Interviewer: The starting design is a nanobody against a VHS domain-containing protein from Eumetazoa.

Target: MGKGGGTFERLLDKATSQLLLETDWESILQICDLIRQGDTQAKYAIGAIKKKLMDKNPHVALYGLEVLESVVKNCGPDSP

Nanobody: EVQLVESGGGLVQAGDSLRLSCTASGRSIRYLTVAWFRQAPGKEREFVSVIRLYLGSTDYADSVRGRFSISADSAKNTVYLQMNSLKPEDTAVYYCAVSRWLLYDGYDDESEYEHWGQGTQVTVSS

This is the structural model for those sequences.
């Protein structure tokens, strides 16, 4: 499930890219969609996002935090 | 940073209509939850209406349902509140507010909103 190349992994890489000039809200909300639809398991998604928080590049880590906050707020306990 | 500017308030007679505008800068309303709240003198601020363009959804407080209509123009980054059949009890300062969260539950909770406009006065005389 976590080998990369899937839709969730592509969106996460895009939303946390060090090349971003501003928060990529479209990609973040699409990640939330995948989790809410059950297409990506929430536990798996949160684990992958947390790895971005440990990235050596502080921009990647900060974008990762934005993704994590959005997943928590938009997909909370009422999501699969 | 998101900034919000409301306009369109005024003094009108009962039965009249007004349209309020809320123009956002700094971020696209396509990905925001945008809501109207209002506060009458001596009362707590209360939810009026919400629009979430990403979800294609709107909702209204029961007290305004059927009389008020919320809409948006994404090209202008502006949200509108059309207020028809106005009553004296609609007299209030109307505030536009935004959240970066979709707020599947809790969009009527003012504490979920991060940025607020300065408000526009609506006064409805009998």
């Amino acid at each position: 499930m976590g080998k990369g190349g899937g839709t969730f992994e592509r969106l996460l890489d895009k939303a946390t890219s060090q090349l971003l000039l501003e928060t990529d809200w479209e990609s973040i909300l699409q990640i939330c969609d995948l989790i809410r639809q059950g297409d990506t398991q929430a536990k798996y998604a949160i684990g992958a996002i947390k790895k971005k928080l440990m990235d050596k590049n502080p921009h990647v880590a900060l974008y990762g935090l934005e993704v994590l906050e959005s997943v928590v707020k938009n997909c909370g306990p009422d999501s699969p | 940073e998101v900034q919000l500017v409301e306009s369109g308030g005024g003094l009108v007679q009962a039965g009249d209509s007004l349209r309020l505008s809320c123009t956002a800068s700094g971020r696209s309303i396509r990905y925001l939850t945008v809501a109207w709240f209002r506060q009458a003198p001596g009362k707590e601020r209360e939810f009026v209406s919400v629009i979430r363009l990403y979800l294609g959804s709107t909702d209204y407080a029961d007290s305004v349902r059927g009389r008020f209509s919320i809409s948006a123009d994404s090209a202008k980054n502006t949200v509108y509140l059309q207020m028809n059949s106005l009553k004296p009890e609609d007299t209030a300062v109307y505030y536009c507010a935004v959240s970066r969260w979709l707020l599947y539950d809790g969009y009527d909770d003012e504490s979920e909103y991060e940025h607020w406009g300065q408000g526009t006065q609506v006064t409805v005389s009998s």

How does it sit?

Designer: Every structure and outcome here is computed, not measured, and numbering runs sequentially along each chain. The nanobody lies across a mostly helical surface. In CDR1, R27 rests on target W25, and Y31 on W25, E26 and L29. In CDR2, Y54 touches target L29 and hydrogen-bonds to D33.

In CDR3, R100 lies against target W25 and pairs with E66, while W101 covers E69, S70 and K73. L102 touches target L29 and N74, with a backbone hydrogen bond to the latter. Y104 leans on and hydrogen-bonds to target R36, D105 sits near the similarly charged D78, and E112 forms a salt bridge with K73.

Interviewer: What happens with L102R and Y104D?

Designer: Predicted affinity decreases sharply, and no reliable pose emerges. Charged side chains replace the leucine on target L29 and the ring on R36. Losing that nonpolar contact may be the cost, though the substitutions can't be separated. The start remains the incumbent, the best design so far.

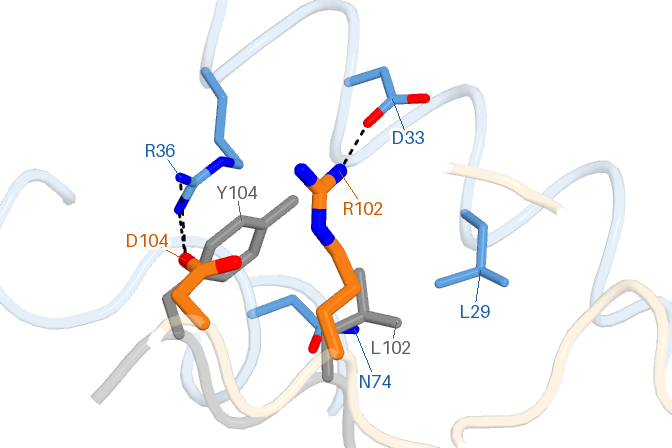
L102R and Y104D near target L29, D33, R36 and N74, with old side chains gray, new ones orange and target residues blue. In every panel, a dashed line is a polar contact in that particular model; the discussion ignores those that don't recur across predictions.

Interviewer: And L32F with Y54R?

Designer: This variant scores below the incumbent. R54 still touches target L29 and trades the hydrogen bond to D33 for a salt bridge. F32 reaches target W25, which L32 does not steadily touch, but the binder's R27 loses its contact there. The new interactions apparently don't repay what is lost.

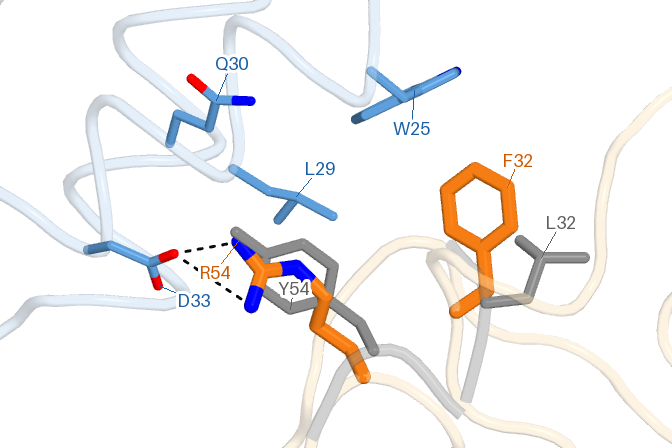
Y54R and L32F with target W25, L29, Q30 and D33.

Interviewer: What about W101R and Y104D?

Designer: Predicted binding is greatly reduced, and the pose changes. R101 lies on target W25 instead of E69, S70 and K73, while D104 leaves R36 to pair with K73. The two aromatic rings may help hold the original orientation.

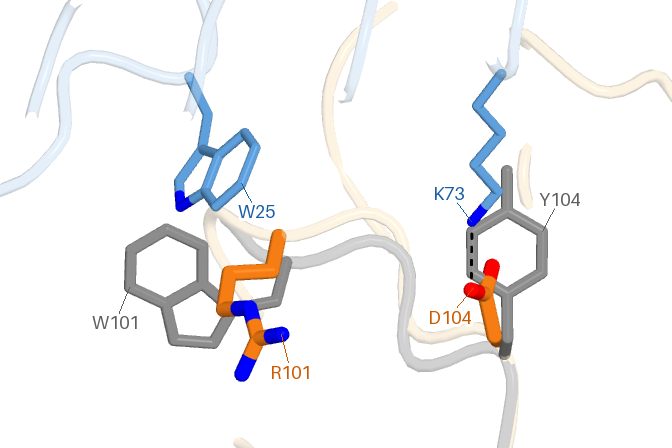
W101R and Y104D with target W25 and K73, the old binder laid onto the new pose.

Interviewer: How do Y104N and E112D fare?

Designer: The variant is predicted to bind more weakly. N104 gives up target R36 and only grazes K73 and N74, while D112 loses the salt bridge to K73. Both side chains are shorter, so reach may be the problem.

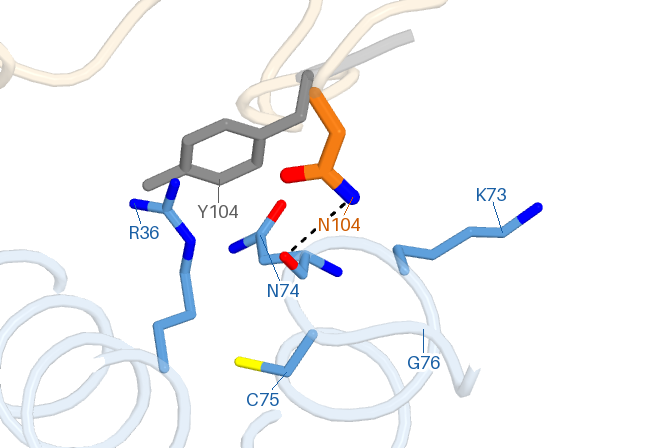
Y104N with target R36, K73 and N74.

Interviewer: And E112D paired with L55E?

Designer: Predicted affinity increases, making this the incumbent. Here D112 keeps the salt bridge to target K73, so aspartate can reach, and its earlier loss may reflect the accompanying Y104N. CDR2 position 55 has no lasting target contact before or after, and the binder's R27 now only brushes W25. These contacts don't explain the gain.

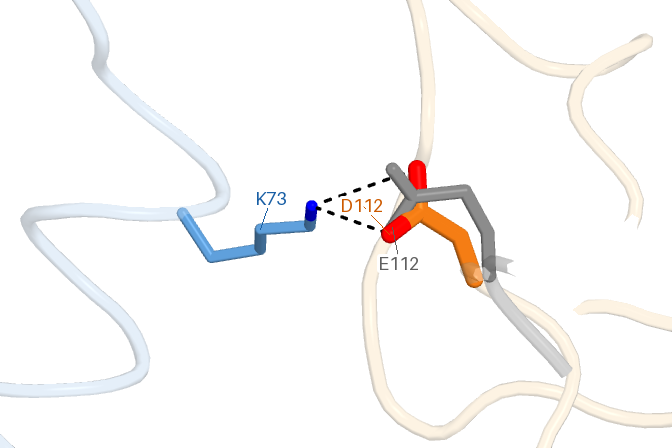
E112D beside target K73.

Interviewer: What do R27G and Y54F do?

Designer: They score far below the incumbent. G27 loses the faint touch on target W25. F54 stays on L29 but lacks the hydroxyl that hydrogen-bonds to target D33. That bond is a plausible cause, although glycine could also loosen CDR1.

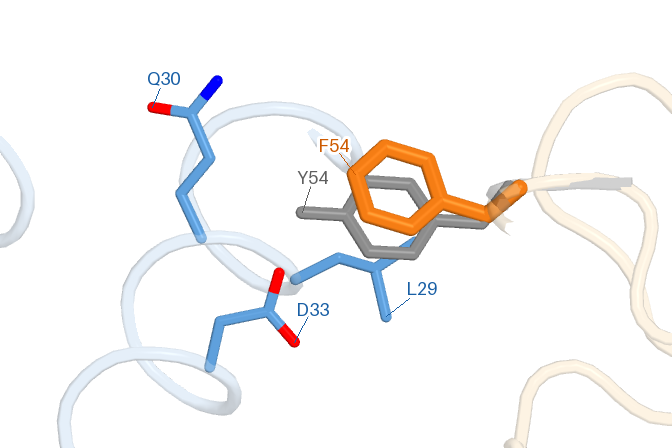
Y54F with target L29, Q30 and D33.

Interviewer: What about Y54W and R100I?

Designer: Predicted binding is severely reduced, with no dependable pose. Tryptophan is bulkier and lacks the hydroxyl that serves target D33, while isoleucine cannot replace arginine's salt bridge to E66. Either could be responsible.

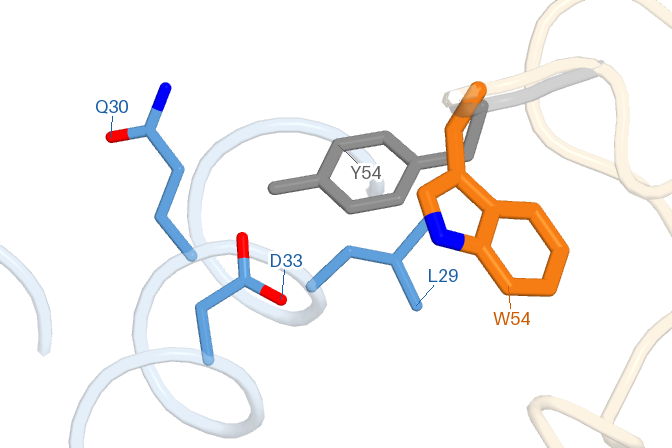
Y54W with target L29, Q30 and D33, the variant laid onto the earlier design's pose.

Interviewer: And Y31R with R100V?

Designer: This pair is predicted to bind much more weakly, and its placement is uncertain. In the incumbent, both Y31 and R100 lie on target W25, so the variant probably disturbs that patch twice over. Valine also offers no charge to target E66.

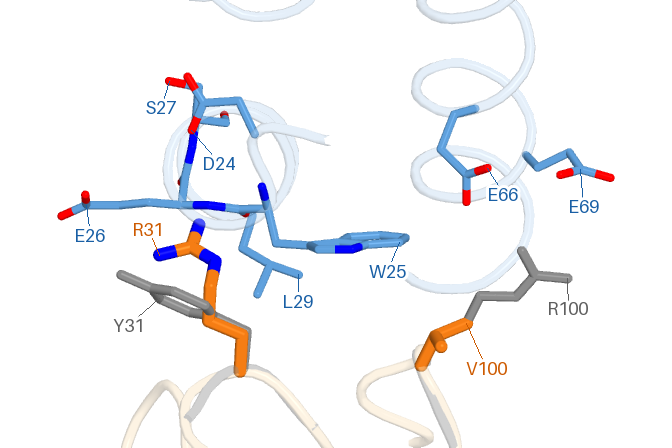
Y31R and R100V near target W25, E26, L29 and E66, the variant laid onto the earlier design's pose.

Interviewer: How about L102V and Y104F?

Designer: Predicted affinity decreases steeply, leaving no trustworthy pose. Valine is shorter and branches near the backbone, which might spoil the fit against target L29 and N74. Phenylalanine keeps a ring, and the incumbent's Y104 now simply rests on target R36, so I suspect position 102 more, though nothing isolates it.

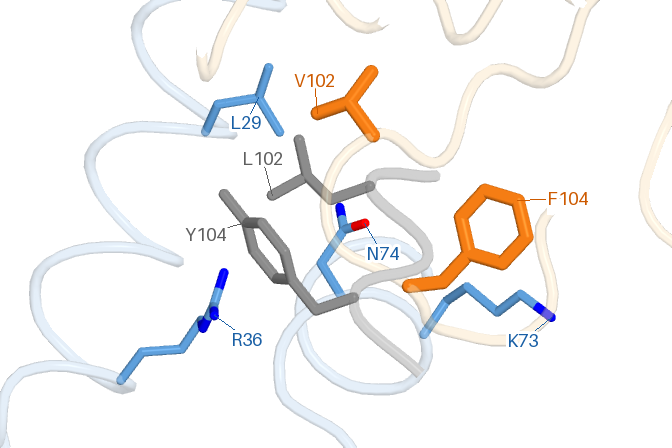
L102V and Y104F with target L29, R36, K73 and N74.

Interviewer: What if Y31R comes with R100K?

Designer: It scores far below the incumbent, and the binder finds no clear placement. Lysine preserves the charge for target E66 but lacks arginine's flat end to lay against W25. Both Y31R variants also lose the ring over target W25, E26 and L29, which could be their shared problem.

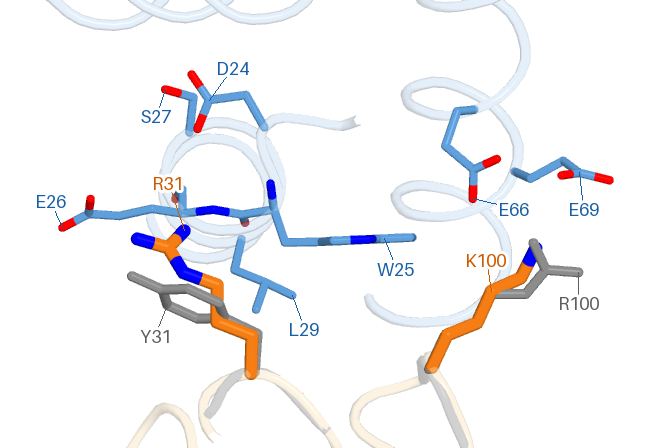
Y31R and R100K near target W25, E26, L29 and E66, the variant laid onto the earlier design's pose.

Interviewer: And Y31I with L102W?

Designer: Predicted binding is heavily reduced, without a credible pose. Both original residues touch target L29. Isoleucine covers less than tyrosine, and tryptophan may crowd the space beside target N74, suggesting that shape matters as well as hydrophobicity.

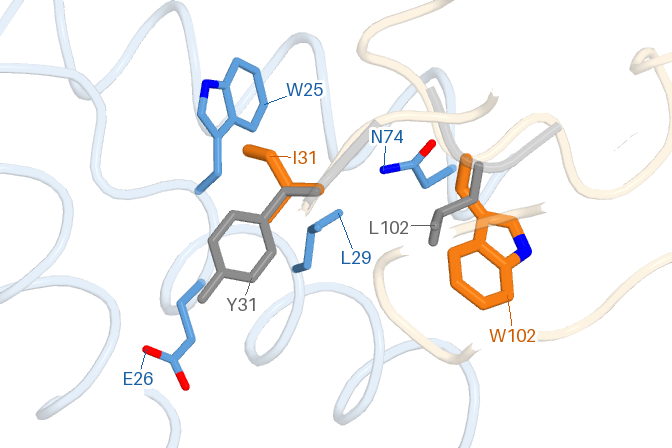
L102W and Y31I with target W25, E26, L29 and N74, the variant laid onto the earlier design's pose.

Interviewer: What comes of R27S and L103P?

Designer: Predicted affinity decreases greatly, and the pose is unresolved. R27 only skims target W25, as L103 does K73 and N74, so direct contacts explain little. Proline may distort CDR3 right beside L102's backbone hydrogen bond to target N74.

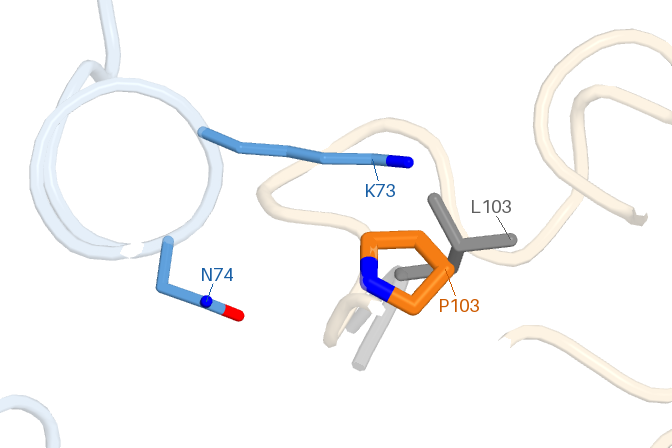
L103P with target K73 and N74.

Interviewer: What about R100N and D112Q?

Designer: The variant is predicted to bind more weakly. N100 still touches target W25, and the binder's R27 settles back onto it, but the salt bridge to E66 is gone. Neutral Q112 hardly meets target K73. Losing these charge pairs is the likely cost.

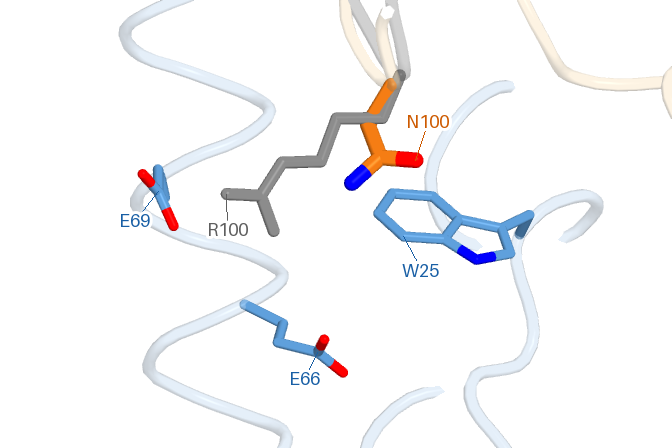
R100N with target W25, E66 and E69.

Interviewer: And S28T with W101Y?

Designer: Predicted binding is improved, and both substitutions carry forward. Y101 keeps contact with target S70 and K73 but no longer lies on E69. CDR1 position 28 stays clear of the target. The smaller ring may fit better, or threonine may steady its loop, but the contacts don't settle it.

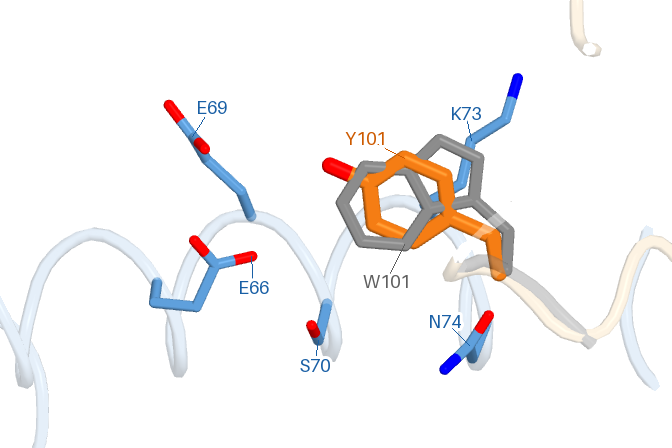
W101Y with target E66, E69, S70, K73 and N74.

Interviewer: How do L102E and L103P fare?

Designer: They score far below the incumbent and yield no convincing pose. Glutamate would bring a charge against nonpolar target L29, while proline may again bend the loop away from N74.

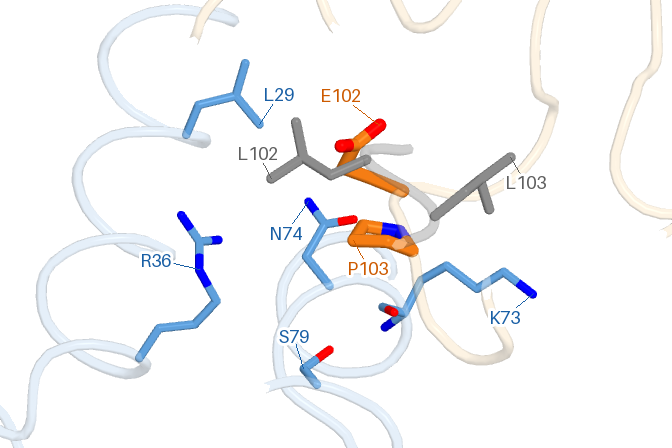
L102E and L103P near target L29, K73 and N74, the variant laid onto the earlier design's pose.

Interviewer: And Y104R with D105S?

Designer: This variant is predicted to bind more tightly and becomes the incumbent. Like the tyrosine, R104 lies against target R36, and it adds a hydrogen bond to the backbone of N74. That may outweigh the nearness of two positive charges. D105 has no steady contact by now, and S105 just grazes target D78, though removing a negative charge near D78 may also help.

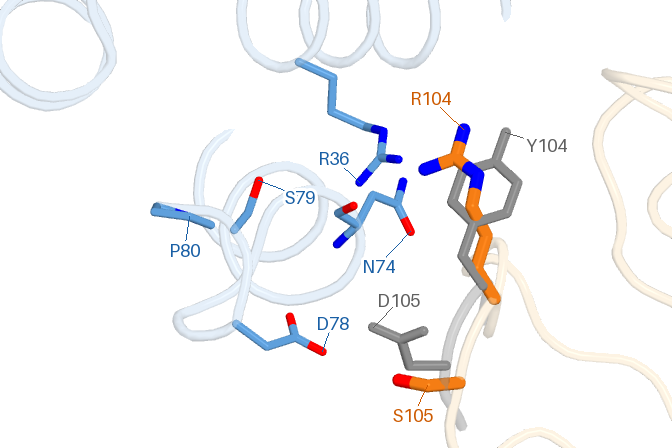
Y104R and D105S with target R36, N74 and D78.

Interviewer: Which design is best overall?

Designer: That last variant, carrying S28T, L55E, W101Y, Y104R, D105S and E112D. It scores far above the start, and its interface is predicted with confidence, with R27 resting on target W25.

Final sequence: EVQLVESGGGLVQAGDSLRLSCTASGRTIRYLTVAWFRQAPGKEREFVSVIRLYEGSTDYADSVRGRFSISADSAKNTVYLQMNSLKPEDTAVYYCAVSRYLLRSGYDDESDYEHWGQGTQVTVSS

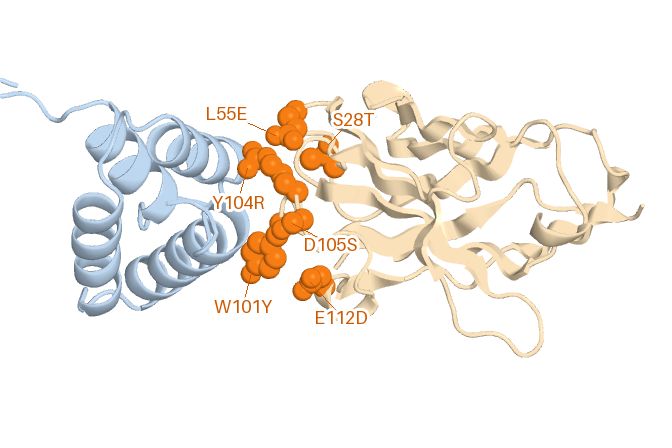
The final complex, with the target pale blue, the binder pale orange and side chains that differ from the start as orange spheres.

Interviewer: So what does this target want from a binder?

Designer: The predictions favor covering target W25 and L29 with the binder's Y31, Y54, R100 and L102. Position 54 suits a ring with a hydroxyl for target D33, position 100 an arginine that also pairs with E66, and position 102 a leucine whose backbone bonds to N74. They also favor an aromatic at 101 over target S70 and K73, an acid at 112 for K73, and a long side chain at 104, tyrosine or arginine, against R36.

They disfavor replacing Y31, Y54, R100 or L102, even conservatively, as well as proline at 103, short polar residues at 104 and removing the charge pairs. Because every variant changes two positions, these preferences are inferences from pairs of substitutions.